Target, a lysozyme inhibitor LprI family protein from Pseudomonas: MKKILFFAISFALLTQTAYSETGSNSNIDCSIQVDSQGIYECAKKKAKIADKILNEEYRNLKRRISSNYRGEPKLKEDTLKNLANSQNTWIKLRDSNCSLESIEIEKGTQAFETTNNNCIADESQKRTLYLKKLQPVLQ

Starting nanobody, numbered sequentially along its chain: QVQLQESGGGLVQAGGSLRLSCKASGITLSDYIMTWYRQAPGKERELVALIFIDGSTSTVDSVKGRFTISRDNVQNTVYLEMNNLKPEDTAVYYCNALDWNTFREYWGQGTQVTVSS

Here is the predicted structure of the unmutated complex.
């Protein structure tokens, strides 16, 4: 008799509704939150915003490289390839480091999400500033 | 004390154009990352376009080539020029100012844009 191991397919849709019941406030001022629910919602919001803005800065930098090296197609291609590799490697490092910072906190808790999201926001903010400083160097 | 006031929304036919304005008081817009967001009924608020402190801009792929963000530092106003409007652009459009160091945000009340087919 062959034993067939069926891995139960998890219900991907069940775990995300519990966090929306606190009356999320899109205008929340993250500089003044002191209770655990406000801190959690703020960390989540900061991580989303910081990641989106980082992605827009990355796209902006790619456009400037393409424009600045229009007459130098080999230099343009090499620069864009190095930038893409740098960014992809950095994203993996960010996620790994933020997982490390959260390692002693139980996954699936608000405390885990808060620690991880604050880390993502902080690291994404620093990376955005780094990419903006590259612009004068990459003339 | 800080106020962001959007204007320029309205009803427009598909293929038409609108220019949104966001006038600020109580802050200097050039010290902030200024962003236009939009929210269609039943959907999450989504980023549309932004302008960084250094004046560089970015737009999301769905509106690239159709929408342009700009800033007038003298008038303390940010604009969203919207061309070739489509019914899927129908939403409330919000102006946002973000302090990149503290993540403090200011929001406008929103302006309705409705694109009829």
């Amino acid at each position: 008799m062959k034993k067939i191991l069926f891995f139960a397919i998890s219900f991907a849709l069940l775990t995300q509704t519990a966090y929306s019941e606190t009356g999320s406030n899109s205008n929340i001022d993250c500089s003044i939150q002191v209770d655990s629910q406000g801190i959690y919602e703020c960390a989540k919001k900061k991580a989303k915003i910081a990641d989106k803005i980082l992605n827009e800065e990355y796209r902006n930098l790619k456009r400037r490289i393409s424009s600045n090296y229009r007459g130098e197609p080999k230099l343009k291609e090499d620069t864009l390839k190095n930038l893409a590799n740098s960014q992809n490697t950095w994203i993996k490092l960010r996620d790994s480091n933020c997982s490390l910072e959260s390692i002693e906190i139980e996954k699936g808790t608000q405390a885990f999400e808060t620690t991880n999201n604050n880390c993502i926001a902080d690291e994404s903010q620093k990376r955005t500033l780094y990419l903006k400083k590259l612009q004068p160097v990459l003339q | 004390q800080v106020q962001l006031q959007e204007s320029g929304g309205g009803l427009v036919q598909a293929g038409g154009s609108l220019r949104l304005s966001c006038k600020a008081s109580g802050i200097t817009l050039s010290d902030y990352i200024m962003t236009w967001y939009r929210q269609a009924p039943g959907k999450e608020r989504e980023l549309v376009a932004l302008i960084f402190i250094d004046g560089s801009t970015s737009t999301v792929d769905s509106v690239k080539g159709r929408f342009t963000i700009s800033r007038d530092n003298v008038q303390n106003t940010v604009y969203l020029e919207m061309n070739n409007l489509k019914p899927e652009d129908t939403a409330v459009y919000y102006c946002n100012a973000l302090d990149w160091n503290t993540f403090r945000e200011y929001w406008g009340q929103g302006t309705q844009v409705t694109v009829s087919s």

All structures and outcomes here are computed predictions, and none has been confirmed by experiment.

## Trial 1

The nanobody's Ser56 hydrogen-bonds to target Asn60, while its Trp100 lies against target Ala50, Ile53, Gln125, Thr128 and Leu129. What does Ser56Thr/Trp100Val do?

Result: Predicted affinity falls sharply, and no reliable binding pose emerges. Valine probably cannot cover the surface that tryptophan spans, though Thr56 may share the blame.

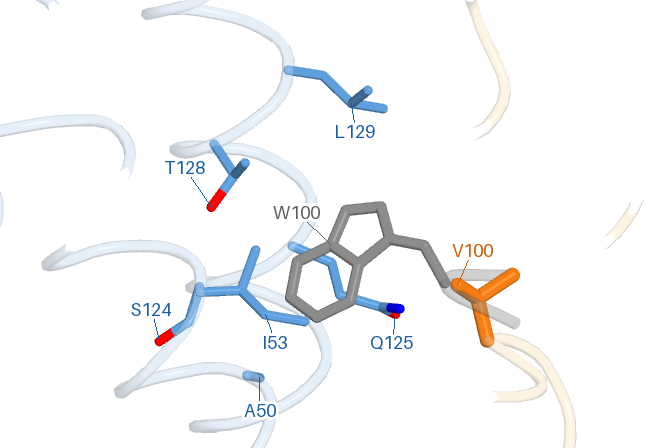
Trp100Val, with the old side chain gray, the new one orange, and target residues including Ile53 and Gln125 blue. Throughout, dashed lines are the polar contacts of just the one model drawn; some don't hold up in repeat predictions, and the text doesn't count them.

## Trial 2

Ser56 bonds to target Asn60, and Glu105 forms a salt bridge with target Lys45. How does Ser56Gln/Glu105Arg fare?

Result: It scores far below the starting design and cannot be placed confidently. Arginine may repel Lys45, but its effect is not separated from glutamine's.

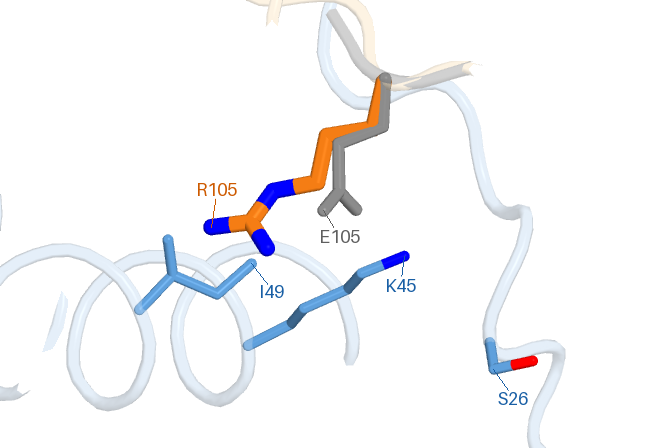
Glu105Arg overlaid on the earlier pose, near target Lys45.

## Trial 3

Ser58 hydrogen-bonds to target Glu56, and Arg104 pairs with target Asp29. What follows from Ser58Asn/Arg104Gly?

Result: Predicted affinity rises, making this the best design so far. Asn58 bonds to the backbone of target Glu56 and reaches Asn60, while the nanobody's Phe103 gains target Ile49. These gains may outweigh the lost salt bridge.

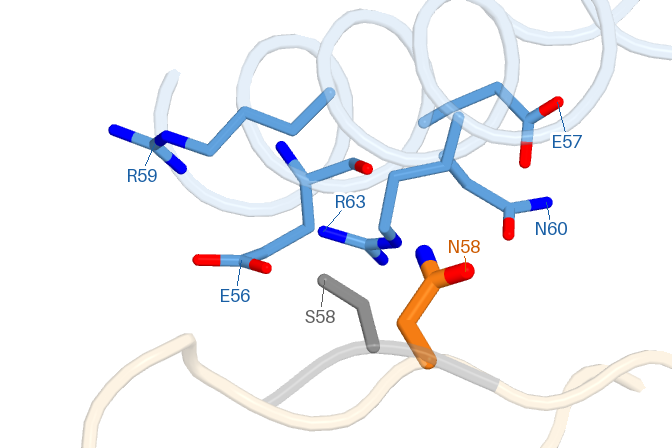
Ser58Asn beside target Glu56 and Asn60.

## Trial 4

Gly104 has no lasting partner, and Glu105 pairs with target Lys45. What about Gly104Val/Glu105Ser?

Result: The pair is computed to be strongly unfavorable, leaving the pose uncertain. Serine gives up the charge pairing, and branched valine may constrain the CDR3 loop.

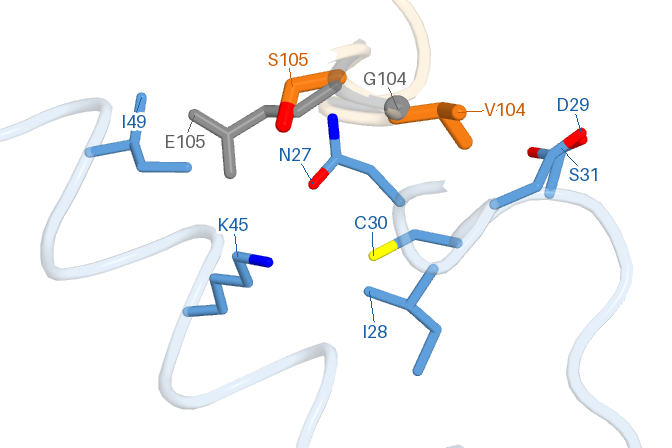
Gly104Val/Glu105Ser overlaid on the earlier pose, near target Asp29 and Lys45.

## Trial 5

Asn58 touches target Glu56 and Asn60; Phe103 rests on target Lys46, Ile49, Ala50 and Gln125. Where does Asn58Val/Phe103Tyr land?

Result: Predicted affinity is about unchanged, and neither substitution is kept. Val58 retains the packing without the hydrogen bond, while Tyr103 forms one with target Gln125, so loss and gain may cancel.

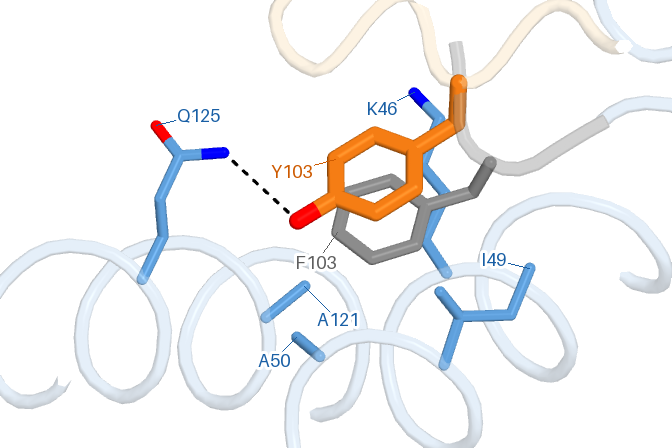
Phe103Tyr among target Lys46, Ile49 and Gln125.

## Trial 6

Asp54 and Glu105 form salt bridges with target Lys132 and Lys45, respectively. What happens when Asp54Glu/Glu105Asp exchanges their lengths?

Result: Predicted affinity falls. Both bridges survive, although Phe103 loses target Gln125. The contacts explain little, but reach may matter as well as charge.

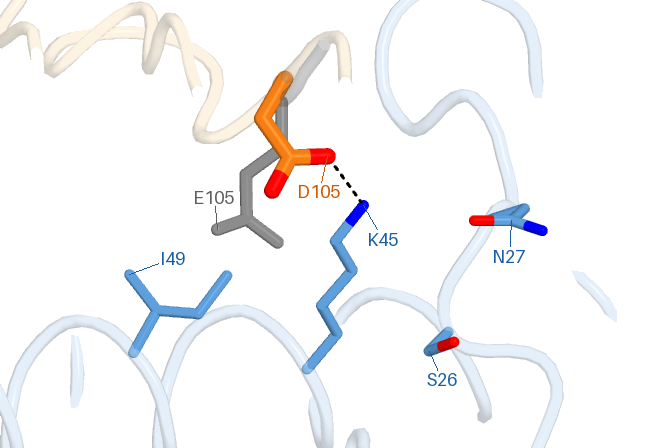
Glu105Asp beside target Lys45 and Ile49.

## Trial 7

Leu50 currently makes no consistent contact, and Leu98 leans on target Ile49. How does Leu50Lys/Leu98Ile compare?

Result: It scores below the best design so far. Lys50 pairs with target Glu56 and Ile98 adds target Ile53, but the nanobody shifts. Its Asn58 loses the backbone bond and its Asp61 loses a salt bridge to target Arg63, which may cost more than the new contacts repay.

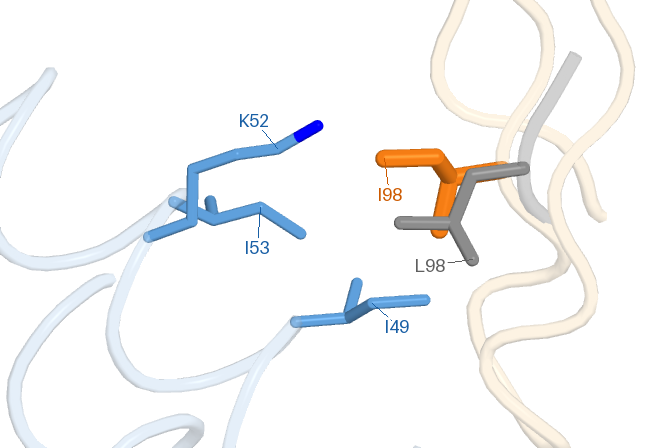
Leu98Ile near target Ile49, Lys52 and Ile53.

## Trial 8

Phe103 sits against target Lys46, Ile49, Ala50 and Gln125, while Gly104 lacks a steady partner. What does Phe103Tyr/Gly104Arg bring?

Result: The change is computed to be favorable and is carried forward. Tyr103 hydrogen-bonds to target Gln125, and the restored Arg104 regains its salt bridge with target Asp29. Since tyrosine belonged to a neutral pair in trial 5, arginine is the likelier contributor, though neither is tested alone.

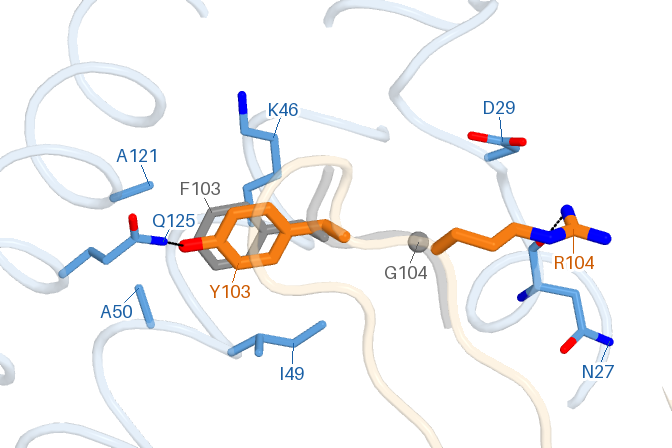
Phe103Tyr/Gly104Arg with target Asp29, Lys46 and Gln125.

## Trial 9

Asn58 meets target Glu56 and Asn60, and Trp100 covers target Gln125, Thr128 and Leu129. What should we expect of Asn58Glu/Trp100Ser?

Result: Predicted affinity falls steeply, with no dependable pose. Glutamate may be repelled by target Glu56 and Glu57, and serine removes a broad ring surface. Either could be responsible.

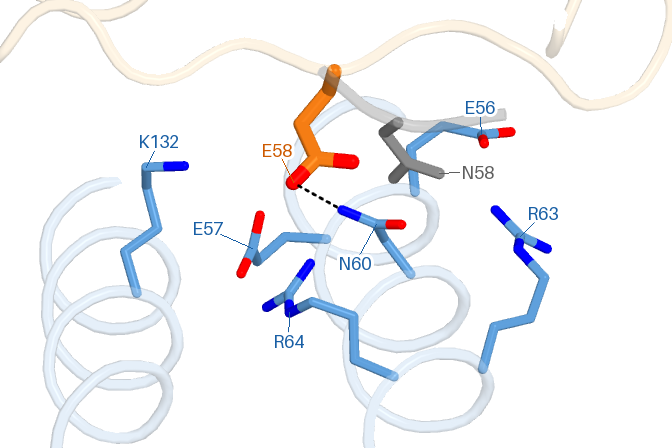
Asn58Glu near target Glu56, Glu57 and Asn60.

## Trial 10

Phe52 contacts target Ile53, Glu57, Thr128 and Lys132; Tyr103 contacts target Lys46, Ile49 and Gln125. How does Phe52Trp/Tyr103Trp do?

Result: Predicted affinity rises, and this becomes the best design so far. Trp52 keeps its neighbors and adds a hydrogen bond to target Glu57, while Trp103 trades tyrosine's hydrogen bond for packing against target Ala50 and Gln125. The larger rings plausibly cover the helical surface more fully.

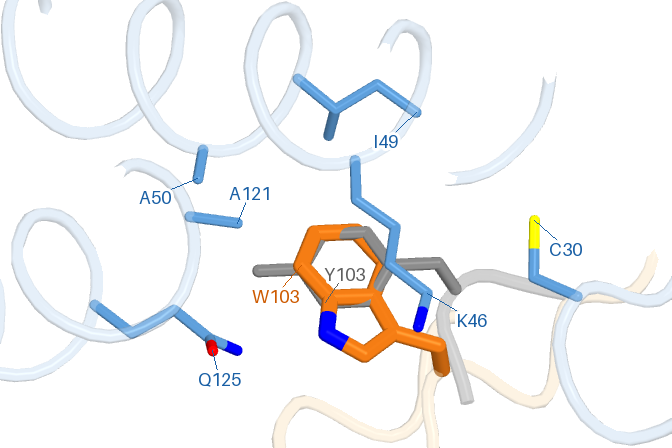
Tyr103Trp among target Lys46, Ile49, Ala50 and Gln125.

## Trial 11

Trp52 spans target Ile53, Glu57, Thr128 and Lys132, whereas Leu98 only grazes target Ile49 and Ile53. What comes of Trp52Ser/Leu98Asp?

Result: The variant scores far below the best design so far, its placement unresolved. Losing the ring and putting a charge beside two isoleucines are both plausible costs.

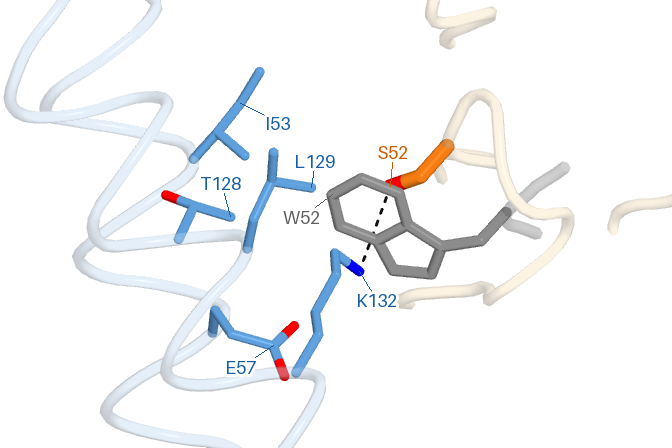
Trp52Ser near target Ile53, Glu57 and Lys132.

## Trial 12

Thr57 brushes target Asn60, and Glu105 holds its salt bridge to target Lys45. What is the effect of Thr57His/Glu105Leu?

Result: Predicted affinity stays roughly level, and the pair is not adopted. In a shifted pose, Leu105 lies against target Ile49 and bonds backbone to backbone with target Ile28. His57 finds no steady partner, and the nanobody's Asn58 loses hydrogen bonds. The new contacts apparently offset these losses and the missing bridge.

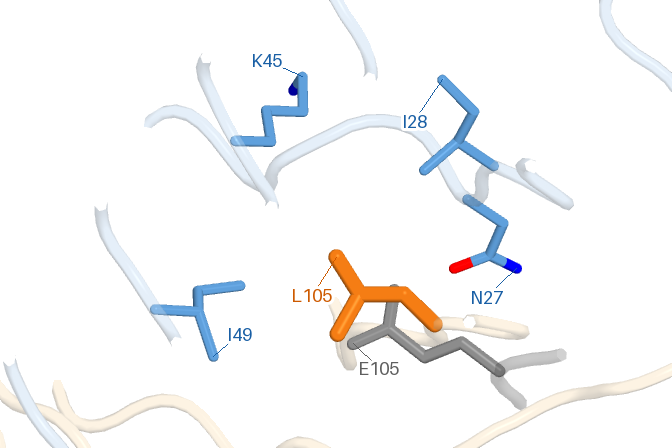
Glu105Leu beside target Ile28, Lys45 and Ile49.

## Trial 13

Leu50 lightly touches target Ile53 and Glu57, and Tyr106 has no consistent target contact. How does Leu50Val/Tyr106Arg turn out?

Result: It is computed to be highly unfavorable and yields no trustworthy pose. Target contacts do not explain this; the original residues may support the nanobody's own loops.

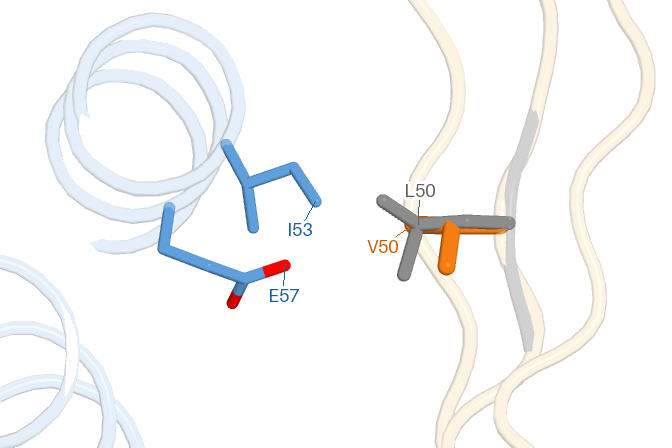
Leu50Val overlaid on the earlier pose, near target Ile53 and Glu57.

## Trial 14

Ser56 now hydrogen-bonds to target Lys132, and Trp103 covers target Lys46, Ile49, Ala50 and Gln125. What does Ser56Gln/Trp103Asp do?

Result: Predicted affinity falls a long way, and no clear pose remains. A small, charged aspartate probably suits this largely nonpolar patch poorly, although Gln56 also featured in the loss in trial 2.

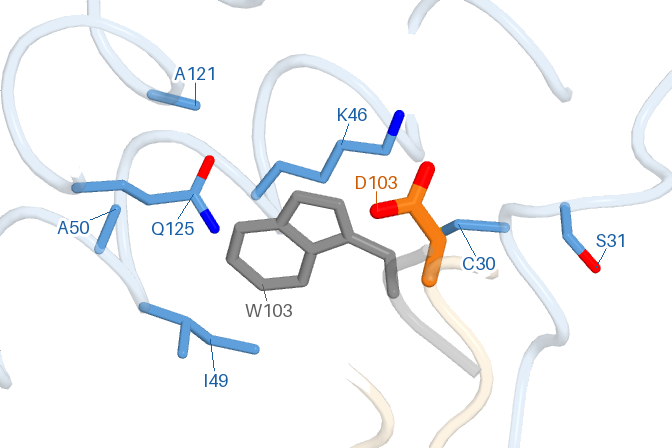
Trp103Asp overlaid on the earlier pose, near target Ile49 and Ala50.

## Trial 15

Ser56 bonds to target Lys132, and Glu105 pairs with target Lys45. Where does Ser56Thr/Glu105His stand?

Result: It scores far below the best design so far, without a convincing pose. Histidine may supply neither glutamate's charge nor leucine's nonpolar fit, or threonine's extra methyl may disturb CDR2.

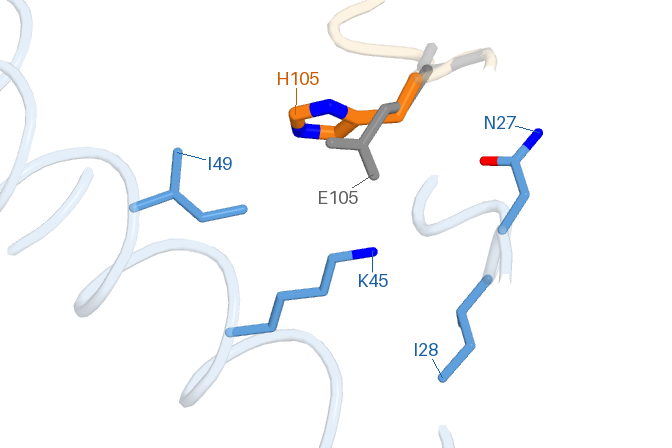
Glu105His overlaid on the earlier pose, near target Lys45 and Ile49.

## Trial 16

Glu105 bridges to target Lys45, while neighboring Tyr106 has no regular target partner. What happens with Glu105Leu/Tyr106Ser?

Result: Predicted affinity falls sharply, and the binding geometry is uncertain. Leu105 was tolerated in trial 12, so suspicion rests on losing Tyr106, which may brace CDR3. Trial 13 fits that reading.

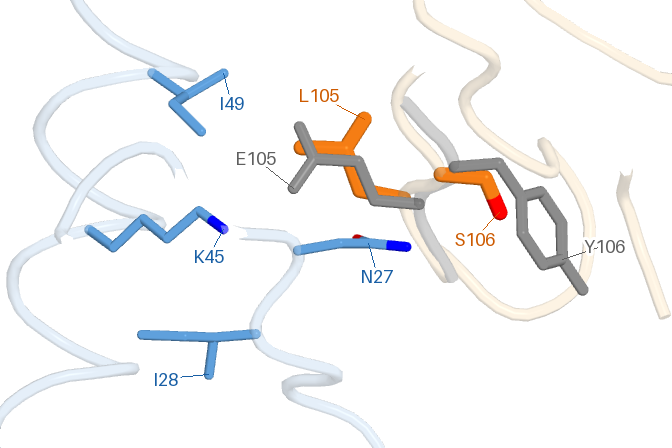
Glu105Leu/Tyr106Ser overlaid on the earlier pose, near target Ile28 and Lys45.

## Trial 17

Asp54 and Ser56 both engage target Lys132, through a salt bridge and a hydrogen bond. How does Asp54His/Ser56Asn fare?

Result: The pair is computed to be very unfavorable, with no settled pose. Removing the negative charge and reshaping its neighbor probably dismantles the site that receives this lysine.

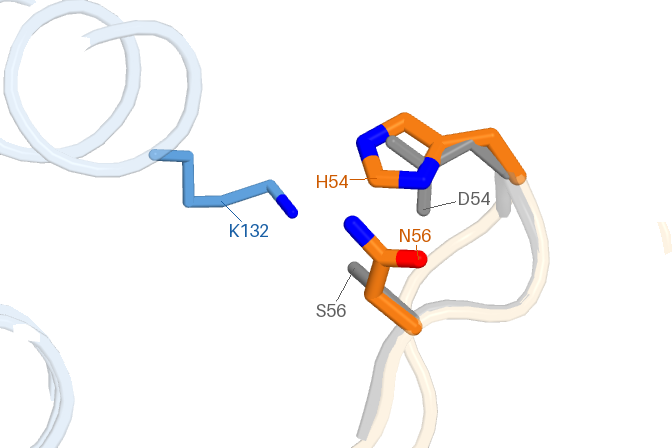
Asp54His/Ser56Asn overlaid on the earlier pose, near target Lys132.

## Trial 18

Leu50 skims target Ile53 and Glu57; Trp52 presses against both, plus target Thr128 and Lys132. What follows from Leu50Asn/Trp52Gln?

Result: Predicted affinity falls. Both new residues hydrogen-bond to target Glu56, and Gln52 also to target Lys132. However, the pose moves, costing the nanobody's Ser56 and Asn58 existing bonds and bringing its Asp54 near the like-charged target Glu57. The new polar contacts seem a poor exchange for aromatic packing.

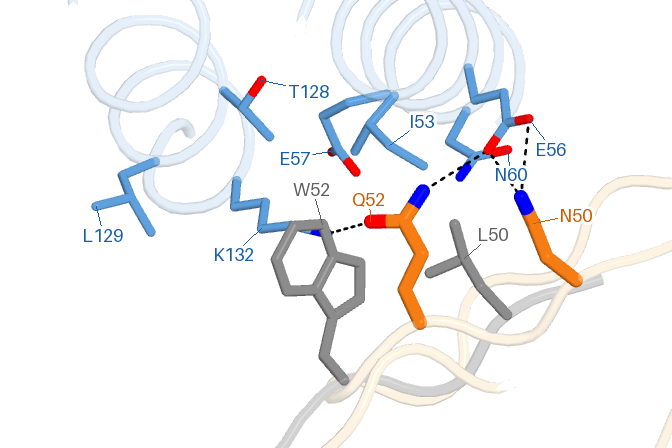
Leu50Asn/Trp52Gln with target Glu56, Glu57 and Lys132.

## What the predictions favor

The best design overall comes from trial 10. It differs from the start by Phe52Trp/Ser58Asn/Phe103Trp and scores far above it, with moderate confidence in the predicted interface.

Final sequence: QVQLQESGGGLVQAGGSLRLSCKASGITLSDYIMTWYRQAPGKERELVALIWIDGSTNTVDSVKGRFTISRDNVQNTVYLEMNNLKPEDTAVYYCNALDWNTWREYWGQGTQVTVSS

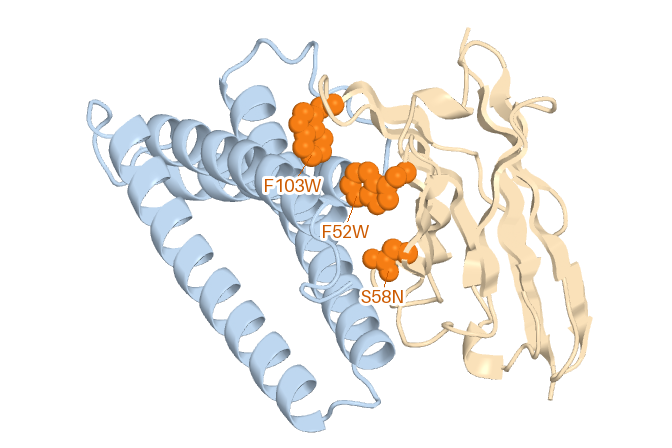
The final complex, with the target pale blue, the nanobody pale orange, and side chains that differ from the start as orange spheres.

Because substitutions came in pairs, individual preferences are inferences. The predictions favor large aromatics at nanobody positions 52, 100 and 103, covering the target helices around Ile49, Ile53, Gln125 and Thr128. Around them they favor complementary charges: Asp54, Asp61, Arg104 and Glu105 facing target Lys132, Arg63, Asp29 and Lys45, respectively. Leucine can also serve at 105, in a shifted pose. Neutral hydrogen bonders complete the interface, with Ser56 meeting target Lys132 and Asn58 meeting target Glu56, Glu57 and Arg63.

The predictions disfavor small or polar replacements for the three tryptophans, and new charges beside like charges or nonpolar patches. They also favor leaving the nanobody's Leu50, Ser56 and Tyr106 alone: despite their modest or absent target contacts, every variant that changes one loses predicted affinity.